Designing a minibinder against the serine-protein kinase RsbW

The binder covers a largely helical surface of RsbW from the Bacteroidota/Chlorobiota group, a mix of charged and nonpolar side chains with an adjoining loop. All structures and binding effects described here are computed, and none has been measured.

Target sequence: MEKINKIRVSSSTKNLAKLRNFIEKNAIDSGIDDSTINQIIMSVDEACTNIIKHAHKFNENETIDVETKSDKGQFKIILMYKGKGFDPNDLSSPDMKEYFNNFKVGGLGVPIMKKFMNKIEYVRLNSDKNFLTLIKYL

Starting binder, 72 residues: MKVFEKYKKKPLTKKEIAKAFVEMLVEEMGVPKKEAKKLAKAFFKRYPHLDGDPKYLLQIGHQYLTLYEEAR

The predicted pose of the binder on its target:
Amino acid sequence: MEKINKIRVSSSTKNLAKLRNFIEKNAIDSGIDDSTINQIIMSVDEACTNIIKHAHKFNENETIDVETKSDKGQFKIILMYKGKGFDPNDLSSPDMKEYFNNFKVGGLGVPIMKKFMNKIEYVRLNSDKNFLTLIKYL
Amino acid sequence: MKVFEKYKKKPLTKKEIAKAFVEMLVEEMGVPKKEAKKLAKAFFKRYPHLDGDPKYLLQIGHQYLTLYEEAR
Repeated sequence: MEKINKIRVSSSTKNLAKLRNFIEKNAIDSGIDDSTINQIIMSVDEACTNIIKHAHKFNENETIDVETKSDKGQFKIILMYKGKGFDPNDLSSPDMKEYFNNFKVGGLGVPIMKKFMNKIEYVRLNSDKNFLTLIKYL
Repeated sequence: MKVFEKYKKKPLTKKEIAKAFVEMLVEEMGVPKKEAKKLAKAFFKRYPHLDGDPKYLLQIGHQYLTLYEEAR
């Protein structure tokens, strides 16, 4: 039987703590170790921050639907949101050594997701629905 | 990371996490203190939404330092 875990949060950074706790609980319930959980949480945090800032432009009336699935040796986080989307697979990653050597702040979200998640899938439906799936192999 | 181990047993303030972050860079990774403070400033500037969540600030800080260690 597939375990389905869902939450809806308003598009506000204040709600990211609630989301992080939700992801952590579901990852623990799936037997995932602390180091891997931290990688997943960091990736989800970066993805949601991008949605809040760029798709929703801090409009707290917008929502992000989050679902976790744990089956077939994979842990998946599915983010569904309306508005302008982005496919992380289409974006280049910065040189990480240069990034840290220059004490940069922005532009780390895509590299983080690509480094810590084994697969990233993006689907856009009906011109305004976006599904971003972050997949960790267990 | 040995510096984070001494902070694990109690809730930490943002200020204490920042001190631990700098201590880790200087004492365990050999980073000059001036550069360690710049890295800490960049980290906290990137994650201002974690000010009220010190558990995750510490966890994400650990992963951020891992990324730095791998990149240098």

The binder meets this surface mainly through helices 3 and 4 and the loop between them. Each design swaps binder residues in the parent, meaning the best design so far, and is compared with it. Swaps carry forward only when a design becomes the new parent.

1. Q: Binder Tyr64, in helix 4, packs on target Phe100 and Leu108. What does Y64L do? A: Predicted binding is reduced, and no reliable pose emerges. Leucine is hydrophobic but probably too small to replace the ring between these two side chains.

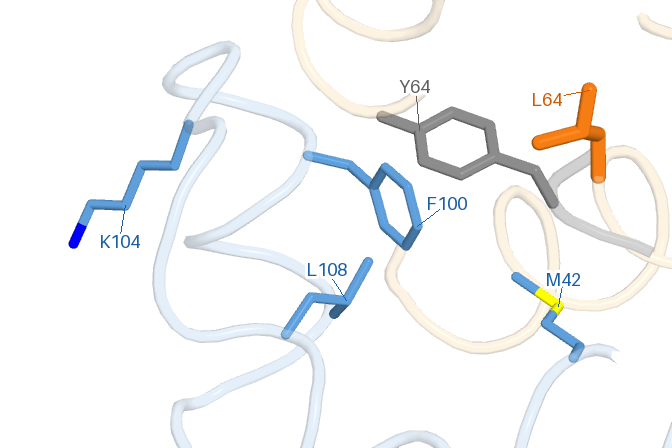
Y64L is laid onto the parent's pose near target Phe100 and Leu108, with the old side chain gray, the new one orange and target residues blue. Each close-up shows one of several predicted models, with close polar atoms joined by dashes; only those that persist from model to model count as bonds in the text.

2. Q: In helix 3, Leu39 touches target Phe100 and Phe103, Ala42 grazes the target's 103–105 loop, and His49 contacts target Thr13, Leu16 and Asp45. In helix 4, Gln59 hydrogen-bonds to target Asn38. How do L39F, A42I, H49R and Q59F fare together? A: The design ranks far lower, with its placement uncertain. Four larger side chains may crowd the interface, but none can be blamed individually.

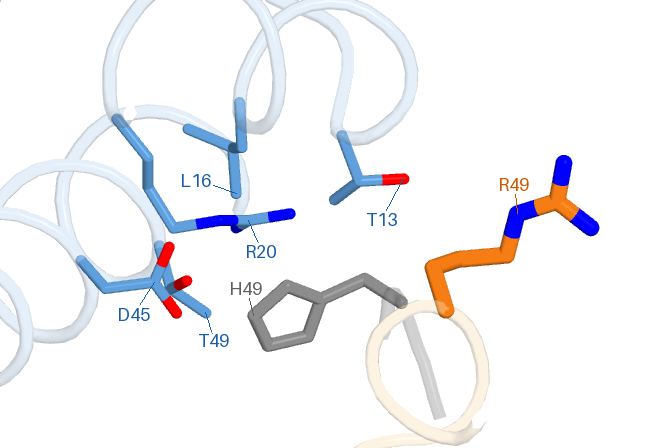
H49R is laid onto the parent's pose near target Thr13, Leu16 and Asp45.

3. Q: Binder Ala42 only brushes target Phe103, Lys104 and Val105. What follows from A42R alone? A: It underperforms in silico and yields no trustworthy pose. A long cation may fit poorly against a loop that already carries a lysine.

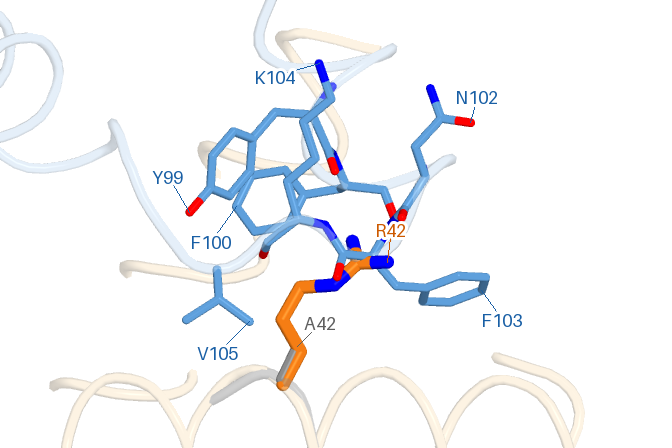
A42R is laid onto the parent's pose beside target Phe103, Lys104 and Val105.

4. Q: Leu67, in helix 4, nestles among target Phe100, Ile112, Lys115 and Phe116. What is the effect of L67W? A: Predicted binding is sharply reduced, and the binder cannot be placed with confidence. Leucine probably fills this hollow already, leaving too little room for an indole.

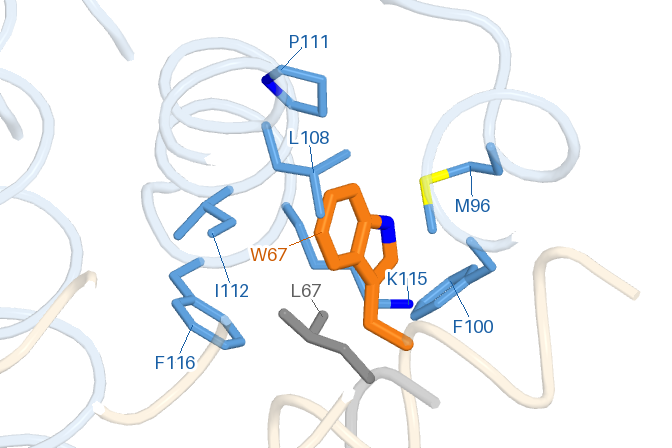
L67W is shown with target Phe100, Ile112, Lys115 and Phe116.

5. Q: Ala71, at the end of helix 4, rests on target Met96 and Phe100. How does A71R compare? A: It ranks far lower, without a dependable pose. Arginine likely brings too much bulk and charge to a close, nonpolar contact.

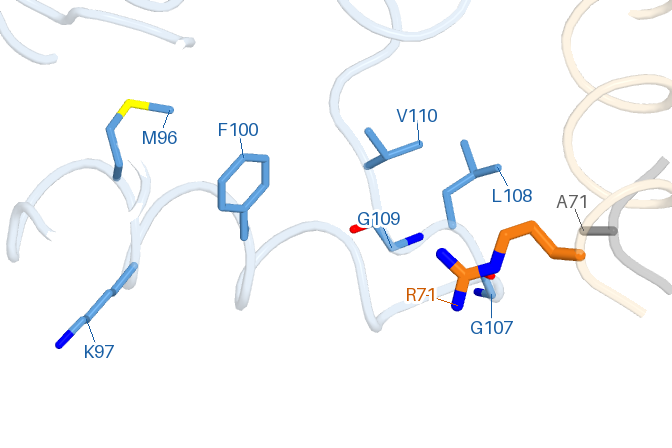
A71R is shown near target Met96, Lys97 and Phe100.

6. Q: Binder Gln59 packs on target Asn38 and hydrogen-bonds to it. What does Q59R do? A: Predicted binding is improved, making this the new parent. Arg59 keeps both interactions and adds a salt bridge to target Glu24, the likely source of the gain. Elsewhere, binder Leu50 meets target Arg20, while binder Leu39 and His49 lose touch with target Phe100 and Leu16, respectively.

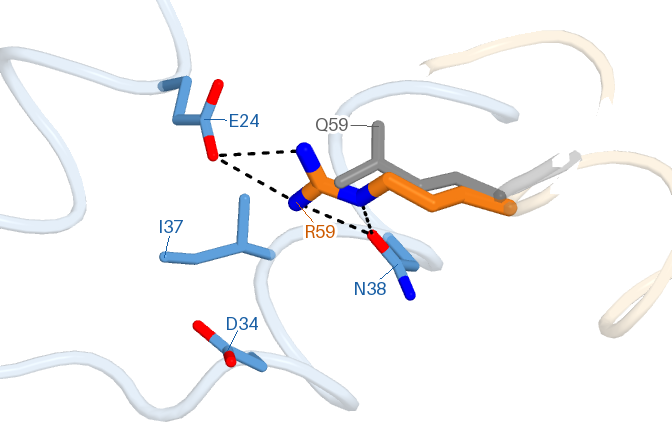
Q59R is shown with target Glu24 and Asn38.

7. Q: Gln63, in helix 4, lies against target Asn38, Met42 and Phe116, and its neighbor Tyr64 against target Phe100 and Leu108. What happens with Q63S and Y64I? A: The pair is predicted to weaken binding greatly, and no clear pose results. Both swaps shrink packed side chains, probably leaving gaps, though their shares cannot be separated.

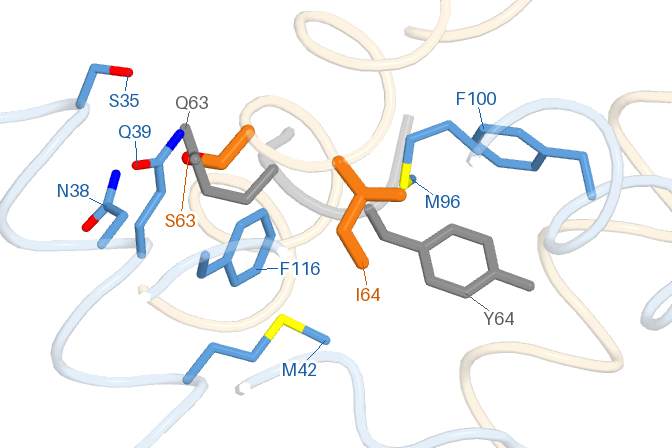
Q63S and Y64I are shown near target Asn38, Met42, Phe100 and Phe116.

8. Q: Arg46, in helix 3, forms a salt bridge with target Glu46, hydrogen-bonds to the target's Val105 backbone and touches its Leu108. Ile60, in helix 4, packs on target Met42. What about R46M with I60D? A: The design ranks lower. Met46 lies along target Val105, Gly106 and Leu108 without either polar link, and Asp60 scarcely reaches Met42. Binder His49 also loses its bond to target Asp45. A new salt bridge from binder Asp51 to target Arg20 apparently cannot compensate.

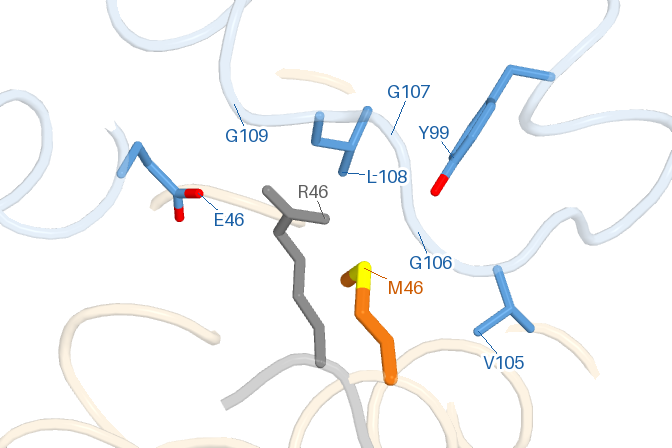
R46M is shown with target Glu46, Val105, Gly106 and Leu108.

9. Q: Met24, in helix 2, and Leu58, in helix 4, make no lasting contact with the target. What do M24A and L58F do? A: The design outperforms the parent in silico and replaces it. Neither new residue engages the target, so contacts do not explain the gain. Packing within the binder may have changed.

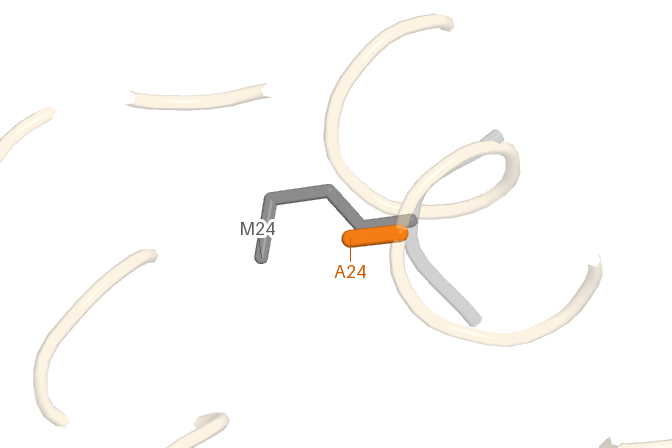
M24A is shown with no target residue close enough to draw.

10. Q: Binder His49 hydrogen-bonds to target Asp45 and touches target Thr13 and Thr49, while Lys55, in helix 4, pairs with target Glu24. How do H49L and K55E fare? A: Predicted binding is reduced. Neither replacement holds a steady contact, and binder Tyr56 loses its bond to Glu24 while gaining contact with Asp45. Leucine cannot donate a side-chain hydrogen bond and glutamate would repel Glu24, so either could be responsible.

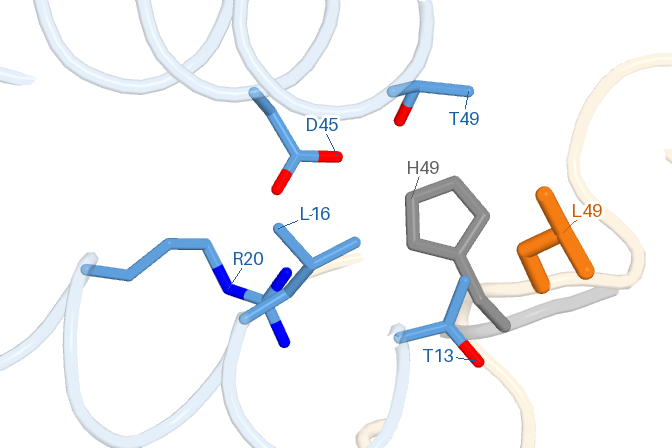
H49L is shown near target Thr13, Asp45 and Thr49.

11. Q: Asp53, in the loop between helices 3 and 4, forms a salt bridge with target Arg20. What does D53L change? A: It ranks far lower. Leu53 only skims target Ala17 and Arg20, and binder His49 loses its bond to target Asp45, although binder Tyr56 gains one to target Asn21. The charge pair probably anchors this end of the interface.

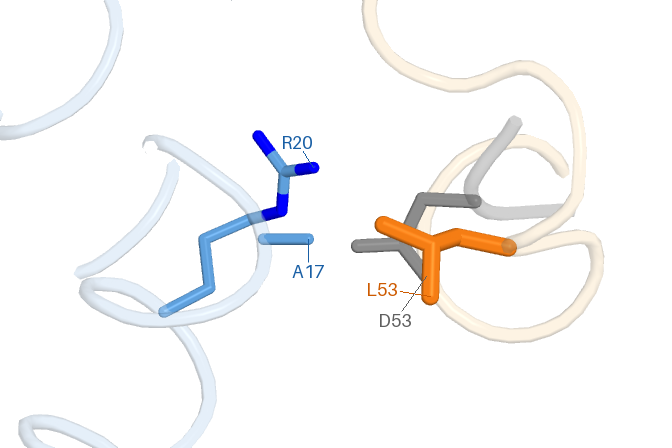
D53L is shown with target Ala17 and Arg20.

12. Q: The binder's last residue, Arg72, just grazes target Lys97. What is the result of R72K? A: It is predicted to weaken binding. Lys72 has no steady partner, and binder Tyr47 and His49 stop packing on target Glu46 and Thr49, respectively. The faint original contact offers little explanation for these distant changes.

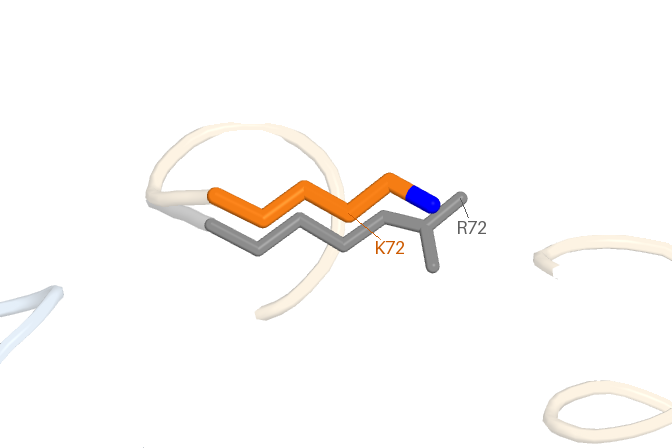
R72K is shown with no target residue within drawing range.

13. Q: In helix 3, Glu35 and Lys38 pack on target Phe103, and Ala42 brushes its loop. In helix 4, Tyr56 lies on target Arg20 and Ile41 and hydrogen-bonds to target Glu24. What do E35D, K38Q, A42G and Y56F do together? A: They underperform in silico. The three shorter residues largely let go of Phe103, and binder Arg46 loses its hold on the target's Val105 backbone and Leu108. Phe56 still packs but has no hydroxyl for Glu24. A looser grip on the loop is a plausible cause, though no swap is isolated.

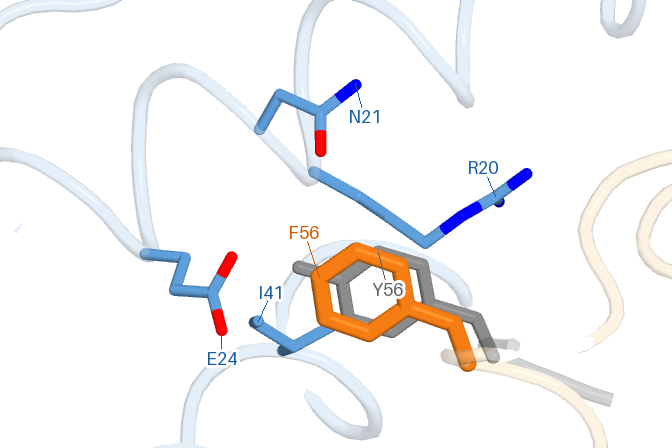
Y56F is shown with target Arg20, Glu24 and Ile41.

14. Q: Binder Tyr56 has those same contacts with target Arg20, Glu24 and Ile41. How does Y56W compare? A: It ranks higher and becomes the parent. Trp56 packs on all three and on target Asn38, while binder Arg46 adds packing on target Val105. The broader ring seems to more than repay the lost hydrogen bond.

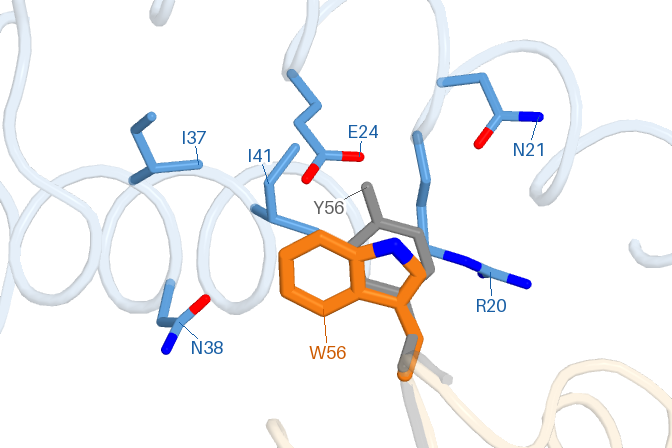
Y56W is shown with target Arg20, Glu24, Asn38 and Ile41.

15. Q: Binder Tyr64 still sits against target Phe100 and Leu108. What does Y64K do? A: Predicted binding is greatly reduced, and the pose is unresolved. Lysine brings charge to a nonpolar patch and, like leucine and isoleucine before it, lacks the aromatic ring this site appears to prefer.

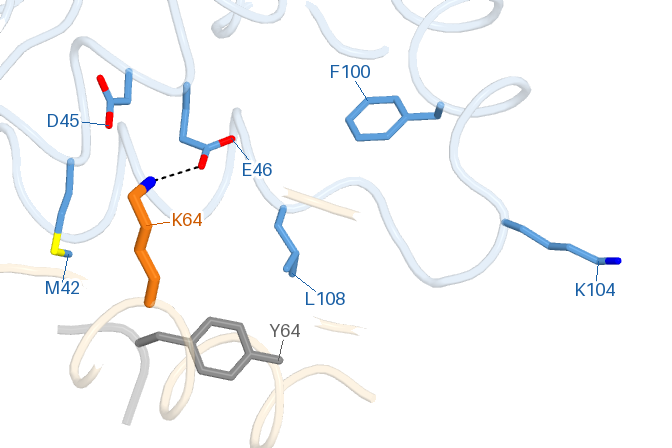
Y64K is shown near target Glu46, Phe100 and Leu108.

16. Q: Thr66, in helix 4, has no steady partner on the target. What follows from T66I? A: Predicted binding is essentially unchanged, so the parent stays. Ile66 also makes no steady contact, consistent with a position outside the interface.

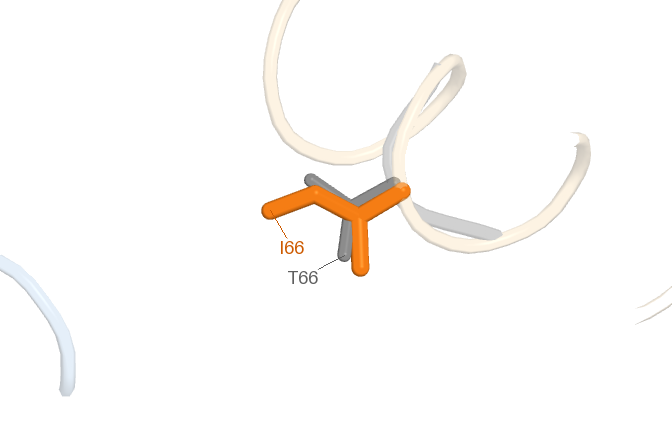
T66I is shown with no target residue near enough to draw.

17. Q: Leu50, in helix 3, lightly touches target Arg20 and Asp45, and binder Ile60 packs on target Met42. How do L50F and I60V fare? A: The design ranks far lower. Yet Phe50 packs on Arg20 and Asp45, Val60 retains Met42, and binder Trp56 gains target Ile37. These contacts do not account for the drop, and either swap could be its cause.

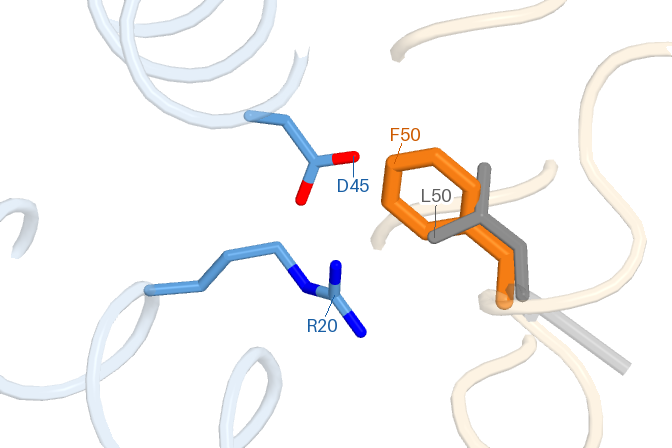
L50F is shown with target Arg20 and Asp45.

18. Q: Binder Gln63 packs on target Asn38, Met42 and Phe116. Pro11 in a loop, Pro48 in helix 3 and Thr66 have no steady target contacts. What do P11G, P48S, Q63L and T66I do together? A: They are predicted to strengthen binding, and all four are kept. Leu63 retains the three contacts and adds target Gln39, while the other new residues stay clear. Leucine plausibly suits Met42 and Phe116, and T66I alone was neutral, but the proline swaps may also contribute.

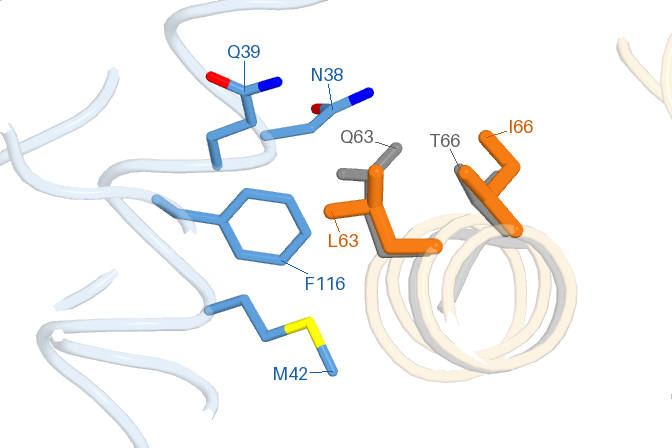
Q63L and T66I are shown with target Asn38, Gln39, Met42 and Phe116.

This last design is the best overall. It carries P11G, M24A, P48S, Y56W, L58F, Q59R, Q63L and T66I, ranks far higher than the start, and has a confidently predicted interface.

Final binder: MKVFEKYKKKGLTKKEIAKAFVEALVEEMGVPKKEAKKLAKAFFKRYSHLDGDPKWLFRIGHLYLILYEEAR

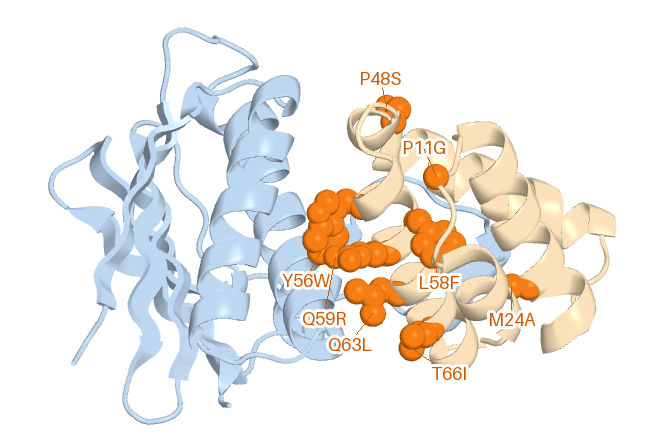
The final complex shows the target in pale blue, the binder in pale orange and side chains that differ from the start as orange spheres.

On the target's polar side, the predictions favor complementary charges: binder Asp53 opposite target Arg20, and binder Lys55 and Arg59 opposite target Glu24, with a broad tryptophan at binder position 56 lying across Arg20, Glu24, Asn38 and Ile41. They also favor keeping binder Arg46 for target Glu46 and the Val105 backbone, and binder His49 for target Asp45, although those two and Lys55 were only changed alongside other residues.

On the nonpolar side, the predictions favor a close fit. Binder Tyr64 supplies a ring for target Phe100 and Leu108, Leu67 fits among Phe100, Ile112 and Phe116, and the small Ala71 lies against Met96 and Phe100. With less direct support, binder Ile60 and Leu63 suit target Met42, while binder Glu35, Lys38, Leu39 and Ala42 cradle target Phe103.

The computed results argue against arginine at binder positions 42 or 71, tryptophan at 67, loss of the ring at 64 and loss of the acid at 53. Extra contacts alone do not guarantee better predicted binding: among single swaps, the gains come from reaching a nearby opposite charge and from widening an aromatic ring where there appears to be room.